An aspartate in one of the target's loops was the most distinctive residue of this site: it lay beside a patch of methionines, valines and phenylalanines, and two basic side chains of the starting nanobody converged on it. The target was a GAF domain-containing protein from Microbacteriaceae. All the complexes here were modelled, and every binding outcome is a prediction drawn from those models, with nothing measured.

Target sequence: MGMTHTIRPSDPRLSRDRVLATDADMHELIELLLERANQRQVWLFVFDDAQRVVGPLMPMDDFPESPDGLVETDDLGLVSVPHVFVDRAGMVCEVLGAASIALVWERRGSEKFTAEDRAWARALAHEATEHGPRLRAQFVLHDTGLRQLTPDDYA

Starting nanobody: EVQLLESGGGLVQPGGSLRLSCAASGRSISRYDMGWFRQAPGKGREFVATIKSSDGRTYYGDSVKGRFTISRDNSKNTAYLQMNSLRAEDTAVYYCAAQPGGFFNPGFEDTYLYWGQGTQVTVSS

Predicted complex (target, then binder):
């Protein structure tokens, strides 16, 4: 091992003007930015009307192992953890003028989806449909790269 | 949108105490994690403390653990930083900041979407 990754501000693959019209476009950008898993966290990516990424990279690491269960909140009352997640993603979209999101579930392990991967993806897809911003895609960032979760993977 | 205004900074002797306040307006802080960051002259911004909106858990930077205490009072729309056992190294501009409540990393400044203008704390004999 001895490769150094240098991401330059002018790299056209990372340009803020780049339109990420397809899942492959998002996959390429996300993999360049995040590379490989080194802890358990989830990344919120937000996109404007023109499907360009806006705002900073936003990692979240303070979520439970399972999407099951309820949490007490001062503003929403007693709601599911995925409900809070989607509500807060909506707040970010409002602040940044975004129209849609993607989620990257980072965890150590192989490219094989786990029961936890599927449960979280299913829960977030459901909640986003019910009251959240439009969810374009979900991915797992694992020890050796990035793999997309599709609805068939978590249905 | 939320607007944040810090107060309570000033000059204090080593070993002394100060309490900073961060008054929010525009929106209730109930939906936000409230945090404090600081910046000493010639240095980058350093994470000091965060208090989570959901359950009130607190997180501290290593350099202030055991000496500083963050708290919040949602009814007054205000967050506080109690600073005890102050040292010269604590001299900095202290910034209040807010991030959407929930699951964001408390020490990652990029997810704090609202910032105050800062208040100076100077620890000197």
């Amino acid at each position: 091992m001895g490769m150094t990754h240098t991401i330059r501000p002018s790299d056209p693959r990372l340009s803020r003007d780049r339109v990420l019209a397809t899942d492959a476009d998002m996959h390429e950008l996300i993999e360049l930015l995040l590379e490989r898993a080194n802890q358990r966290q989830v990344w919120l990516f937000v996109f404007d009307d023109a499907q360009r990424v806006v705002g900073p990279l936003m990692p979240m690491d303070d979520f439970p192992e399972s999407p099951d269960g309820l949490v007490e909140t001062d503003d929403l009352g007693l709601v599911s953890v995925p409900h809070v997640f989607v509500d807060r993603a909506g707040m970010v979209c409002e602040v940044l003028g975004a129209a849609s999101i993607a989620l990257v579930w980072e965890r150590r392990g192989s490219e094989k989806f786990t029961a936890e991967d599927r449960a979280w993806a299913r829960a977030l897809a459901h909640e986003a449909t019910e009251h959240g911003p439009r969810l374009r895609a979900q991915f797992v960032l694992h020890d050796t790269g990035l793999r997309q979760l599709t609805p068939d993977d978590y249905a | 949108e939320v607007q944040l205004l810090e107060s309570g900074g000033g000059l204090v002797q080593p070993g002394g105490s100060l309490r900073l306040s961060c008054a929010a307006s525009g929106r209730s802080i109930s939906r936000y994690d409230m945090g404090w960051f600081r910046q000493a002259p010639g240095k980058g911004r350093e994470f000091v403390a965060t208090i989570k909106s959901s359950d009130g858990r607190t997180y501290y930077g290593d350099s202030v653990k055991g000496r500083f205490t963050i708290s919040r009072d949602n009814s007054k729309n205000t967050a506080y930083l109690q600073m005890n056992s102050l040292r010269a190294e604590d001299t900095a501009v202290y910034y209040c900041a807010a991030q959407p409540g929930g699951f964001f990393n408390p020490g990652f400044e990029d997810t704090y979407l609202y910032w105050g203008q800062g208040t100076q704390v100077t620890v000197s004999s």

Numbering runs sequentially along each chain, without an antibody scheme. That aspartate was target Asp62, paired with binder Lys52 and Arg57 in CDR2. The binder's CDR3 lay across the hydrophobic patch, while CDR1 met target Asp75, Asp87 and Met91.

The first variant combined R27H in CDR1 with Y59K in CDR2. Binder Arg27 had only grazed target Glu94, and Tyr59 had grazed target Asp62. The pair had a neutral influence on predicted binding, so the starting design stayed. Neither new residue held a steady contact, and there had probably been little to lose.

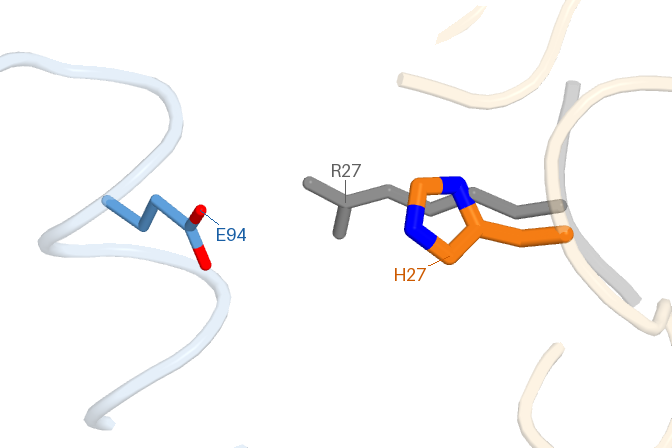
R27H near target Glu94, with the old side chain in gray, the new one in orange and the target in blue. Each close-up shows one of several predicted models, with close polar atoms joined by dashes; the text goes by what most predictions agree on, which may be fewer bonds.

R57Y replaced the CDR2 arginine that formed a salt bridge with target Asp62. Our calculations indicated that it disfavored complex formation, and it was dropped. Tyr57 found no lasting partner, binder Lys52 lost its own bridge to Asp62, and binder Asn105 stopped packing on target Asp61. Removing the charge may have loosened the hold on this whole acidic loop.

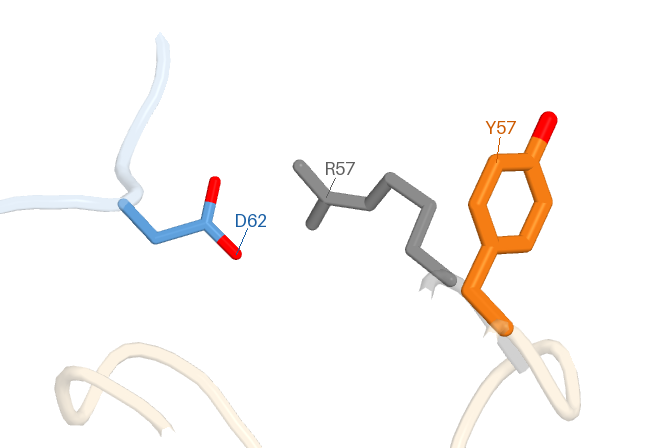
R57Y beside target Asp62.

Next came S30I in CDR1 with D55G in CDR2. Binder Ser30 had brushed target Asp74 and Asp75, while Asp55 had no steady contact. Together the changes helped predicted binding, giving a new best design so far. Ile30 packed on both aspartates and Gly55 stayed out of contact, although binder framework residue Asn74 lost its hydrogen bond to target Asp74. Fuller packing or one less negative charge near an acidic surface could explain the gain, but the two were not separated.

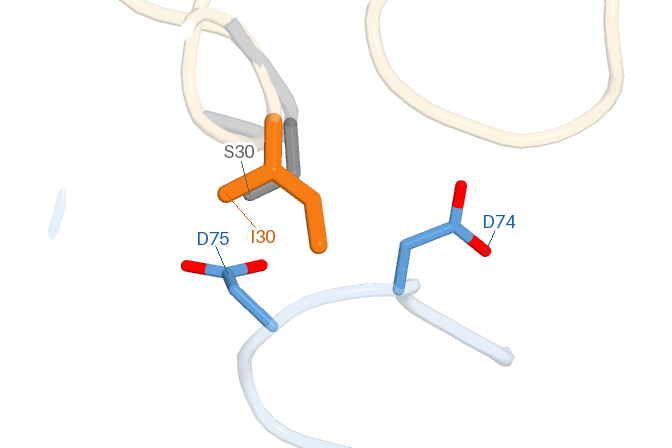
S30I beside target Asp74 and Asp75.

D110N removed the charge from a CDR3 residue that packed on target Pro56. With this change, computed binding stayed put, and it was not kept. Asn110 rested on the same proline, as one might expect of a similarly shaped side chain in a contact that needs no charge.

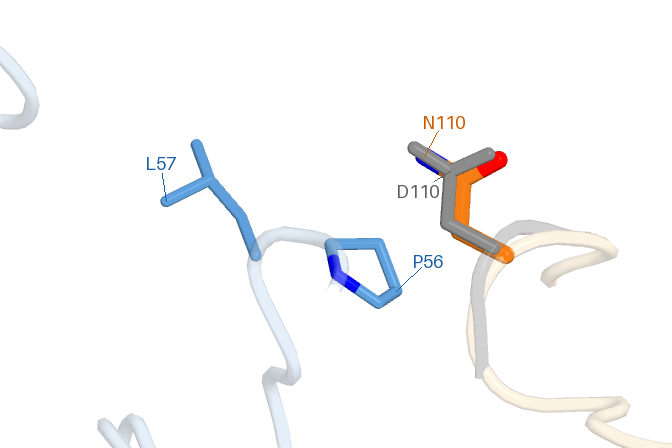
D110N near target Pro56 and Leu57.

S54I altered a CDR2 serine that hydrogen-bonded to the backbone of target Asp74. Predicted affinity improved, and the change was carried forward. Ile54 packed on target Thr73, while binder Arg57 lost its bridge to target Asp62. Nonpolar packing here seems to have been worth more than the hydrogen bond, and that particular bridge was evidently dispensable in this setting.

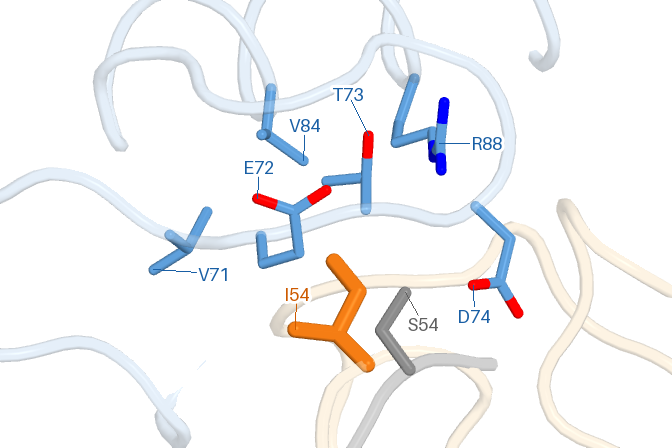
S54I among target Val71, Glu72, Thr73, Asp74, Val84 and Arg88.

D110N was then tried on the Ile54 design, where binder Asp110 still lay against target Pro56. The variant likely ranked alongside the best design so far and was set aside. Once again the amide preserved the proline contact.

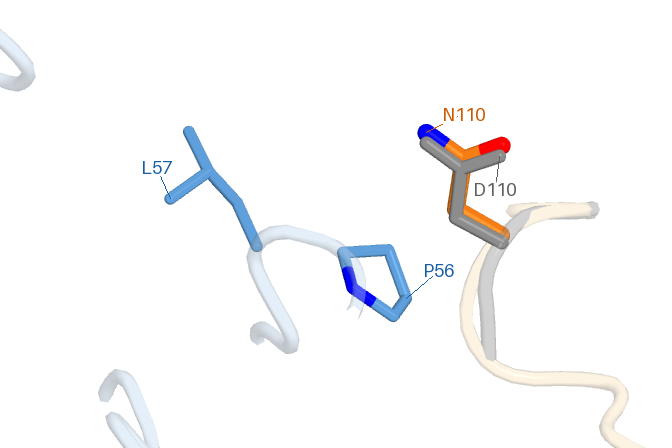
D110N in the Ile54 design, near target Pro56 and Leu57.

Y32H changed the CDR1 ring that packed on target Met91. It had a neutral influence on modelled binding and was not adopted. His32 still lay against the methionine, and binder Leu113 lost its contact with target Val92 at no apparent cost.

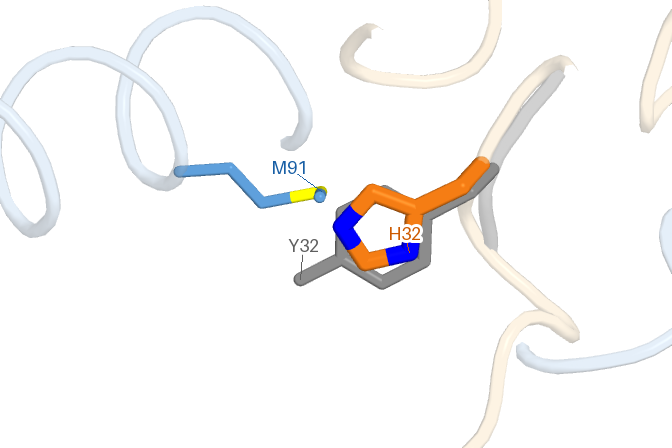
Y32H beside target Met91.

K52Y and G101Y were made together. Binder Lys52 in CDR2 had bridged to target Asp62, and the backbone of Gly101 in CDR3 had hydrogen-bonded to target Arg88. Our calculations indicated that the pair strongly disfavored complex formation, and both were discarded. The model could not place this variant with confidence, so its contacts are unknown. A large ring may not fit where a glycine approached the target helix so closely, but the lysine change could also have been responsible.

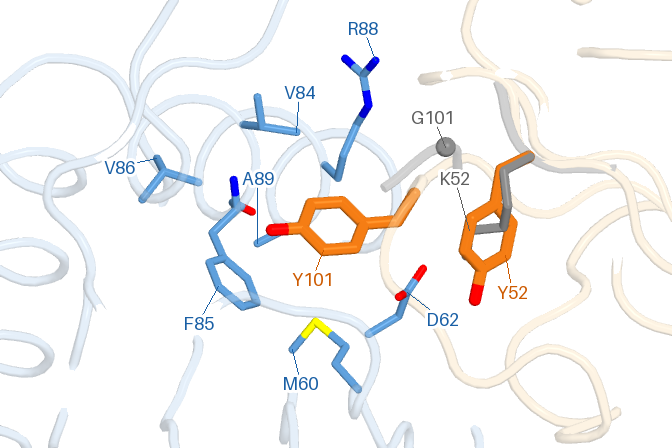
G101Y and K52Y laid onto the earlier design's pose, near target Met60, Asp62, Val84, Phe85 and Arg88.

F104A trimmed a CDR3 phenylalanine that packed on target Met58, Met60 and Val92. The change hurt predicted binding, so Phe104 stayed. Ala104 made only glancing contact with target Pro59 and Met60, and the return of binder Arg57's bridge to target Asp62 did not compensate. Most likely a methyl group left too much of this hydrophobic surface uncovered.

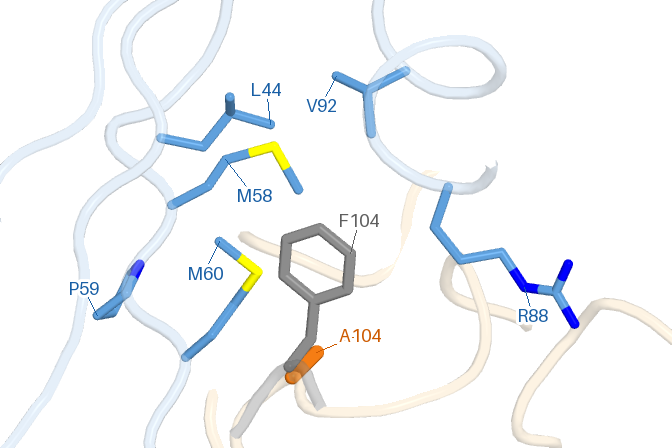
F104A among target Leu44, Met58, Pro59, Met60, Arg88 and Val92.

Y32F took the hydroxyl off the binder tyrosine resting on target Met91. Computed binding stayed put, and the tyrosine was retained. Phe32 kept the contact, and binder Ile54 additionally reached target Val84. The hydroxyl appeared to contribute little.

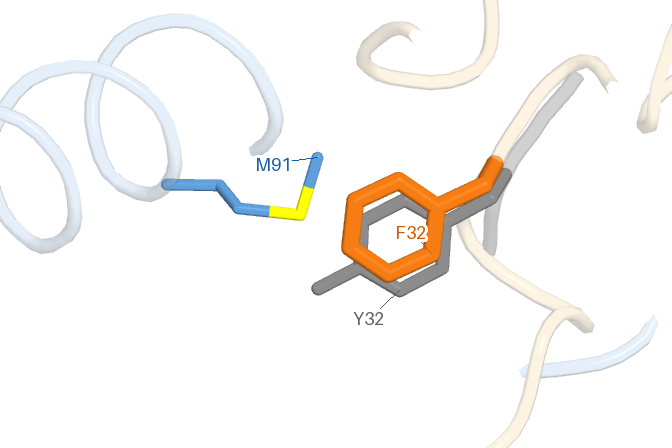
Y32F beside target Met91.

I30R put a positive charge where binder Ile30 packed on target Asp74 and Asp75. Predicted affinity was maintained, and the change was not taken up. Arg30 packed on Asp74 alone and formed no salt bridge, despite the acidic neighbors.

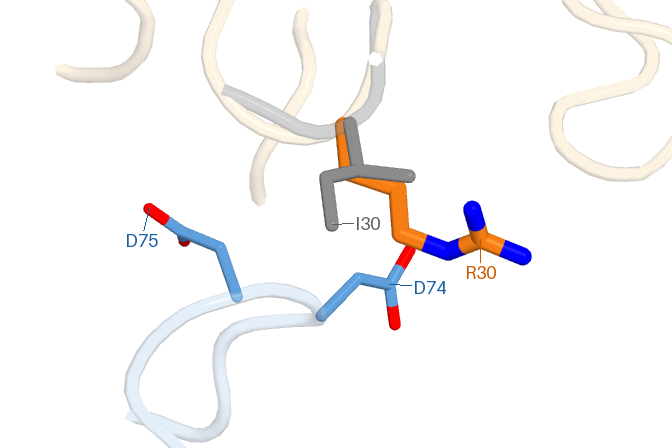
I30R beside target Asp74 and Asp75.

I30V shortened that same isoleucine against the two target aspartates. The variant likely ranked level with the best design so far, which kept Ile30. Val30 also touched only Asp74, suggesting that the Asp75 contact mattered little.

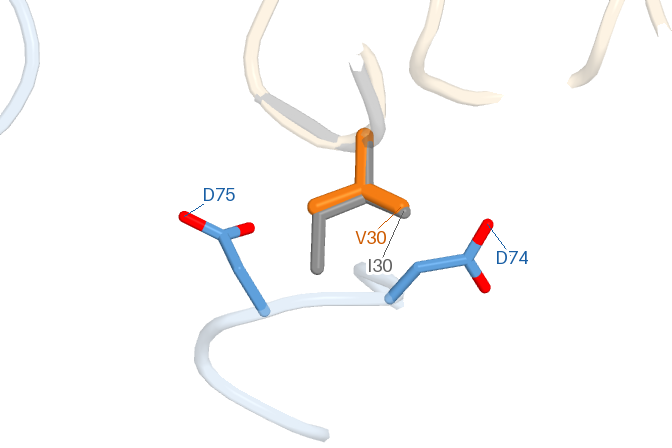
I30V beside target Asp74 and Asp75.

F108Y added a hydroxyl to the CDR3 ring lying on target Pro59. Its influence on predicted binding was neutral, and it was left out. Tyr108 packed on the proline as before, with no new partner for the hydroxyl.

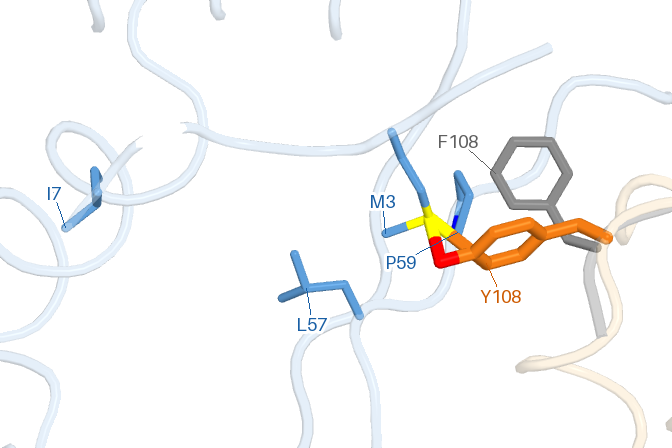
F108Y near target Met3, Ile7, Leu57 and Pro59.

Y32V removed the binder's ring from target Met91 altogether. Our calculations indicated that this was neutral toward complex formation, so Tyr32 remained. Val32 hardly reached the methionine. With histidine and phenylalanine also tolerated, this contact seemed a minor one.

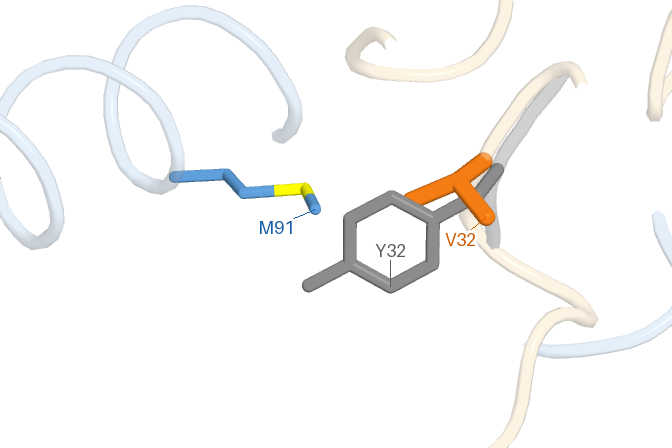
Y32V beside target Met91.

F103Y changed the CDR3 residue that packed on target Met60, Asp62, Phe63, Val81, Val84 and Phe85, and made backbone hydrogen bonds with target Asp61 and Asp62. The change helped predicted binding and became part of the best design so far. Tyr103 kept all that packing and the Asp61 bond, but lost the backbone bond to Asp62. Binder Ile54 gained target Val71 and Val84, and binder Arg57 took over from Lys52 in bridging to Asp62. No hydrogen bond to the new hydroxyl was seen, so the benefit may have come from a subtle reseating of CDR2.

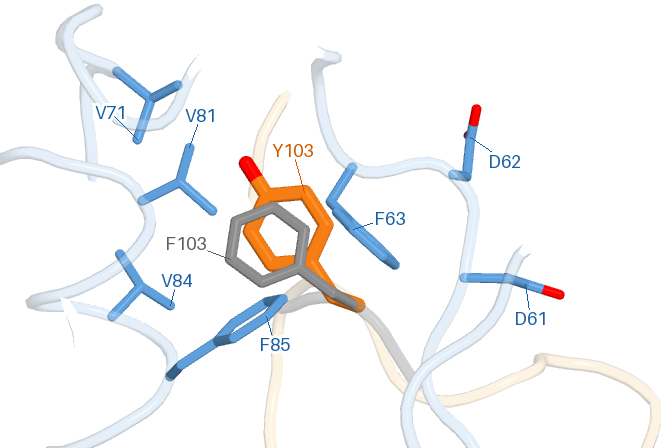
F103Y among target Asp61, Asp62, Phe63, Val71, Val81, Val84 and Phe85.

I30T was paired with F108S, replacing the binder residues that packed on target Asp74 and Asp75 and on target Pro59, respectively. Modelled binding stayed put, and neither change was kept. Thr30 held both aspartates, Ser108 only skimmed the proline, and binder Ile54 slipped off target Val71. The ring at 108 was apparently not essential.

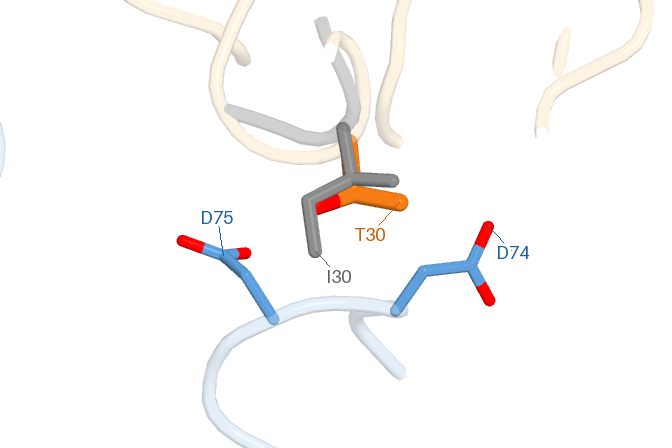
I30T beside target Asp74 and Asp75.

Y103H came with Y114V, both in CDR3. Binder Tyr103 had occupied the pocket around target Phe63, and Tyr114 had packed on target Val95. Predicted affinity worsened, and the variant was dropped. His103 kept the Asp61 backbone bond and target Phe63, Val81 and Phe85, but lost Met60, Asp62 and Val84, while Val114 had no steady contact. Binder Ile54 left target Val71, and binder Tyr59 lost a hydrogen bond it had been making to target Asp62. New packing by binder Pro100 on target Val92, and by Leu113 on target Pro56 and Leu96, did not make up the difference. A smaller, more polar ring probably filled the pocket less well, though the loss at 114 may have contributed too.

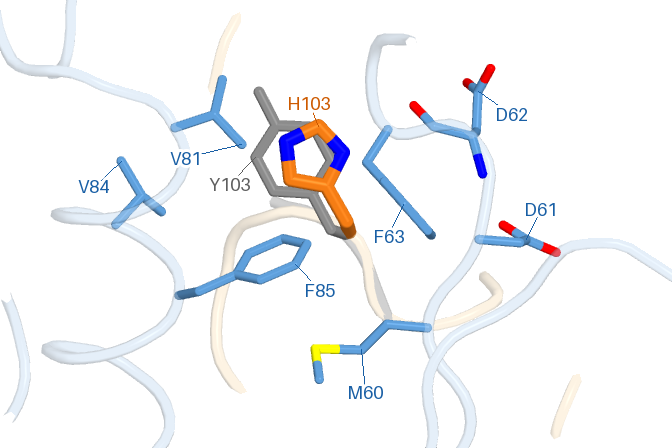
Y103H among target Met60, Asp61, Asp62, Phe63, Val81, Val84 and Phe85.

I30N was combined with Y103F, changing the binder isoleucine on target Asp74 and Asp75 and restoring the original ring in the Phe63 pocket. This variant likely ranked below the best design so far and was not kept. Asn30 still packed on both aspartates, but Phe103 missed target Phe85. Binder Tyr59 lost its bond to target Asp62, and Phe104 lost a contact with target Leu44. The result fitted the earlier preference for tyrosine at 103, although Asn30 could not be cleared.

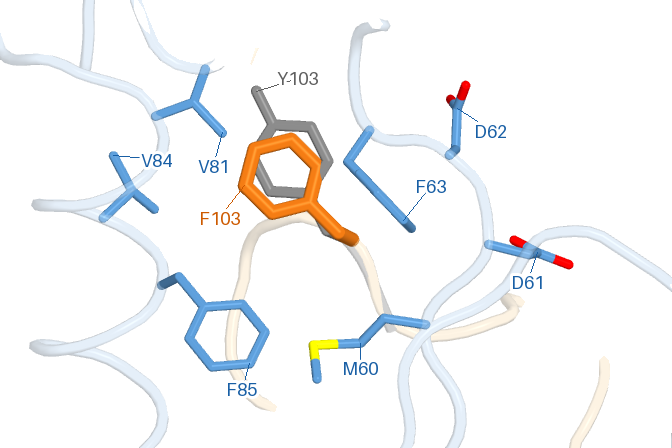
Y103F among target Met60, Asp61, Asp62, Phe63, Val81, Val84 and Phe85.

The best design overall carried S30I, S54I, D55G and F103Y. It was predicted to bind far better than the starting nanobody, and its interface was modelled with confidence.

Final nanobody: EVQLLESGGGLVQPGGSLRLSCAASGRSIIRYDMGWFRQAPGKGREFVATIKSIGGRTYYGDSVKGRFTISRDNSKNTAYLQMNSLRAEDTAVYYCAAQPGGYFNPGFEDTYLYWGQGTQVTVSS

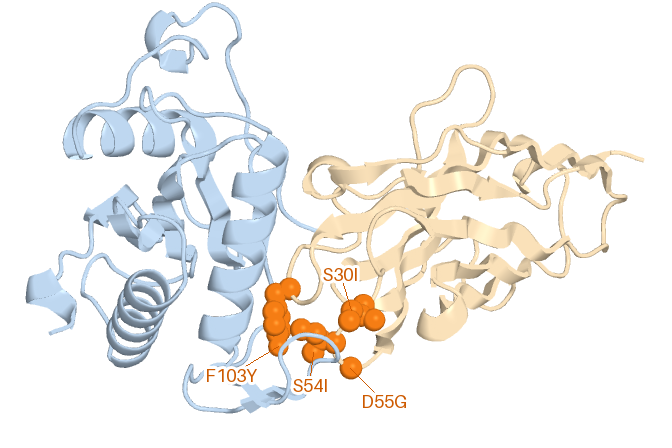
The final complex, with the target in pale blue, the binder in pale orange and the side chains that differ from the start as orange spheres.

For this target, the predictions favored large aromatics in the middle of CDR3. Binder position 103 did best with tyrosine, filling the pocket of target Met60, Phe63, Val81, Val84 and Phe85, while Phe104 covered target Leu44, Met58, Met60 and Val92. In CDR2, they favored isoleucine over serine at 54, against target Val71, Thr73 and Val84, and arginine over tyrosine at 57, facing target Asp62. Binder Arg31 bridged to target Asp75 and Asp87 in both the starting and final models, but was never varied.

Binder positions 30, 32, 108 and 110 tolerated substitution, and the gain from Ile30 with Gly55 could be credited only to the pair. The predictions argued against shrinking Phe104 to alanine, against shrinking the rings at 103 and 114 together, and most strongly against putting tyrosines at both 52 and 101, where Lys52 and Gly101 remained the safer choice.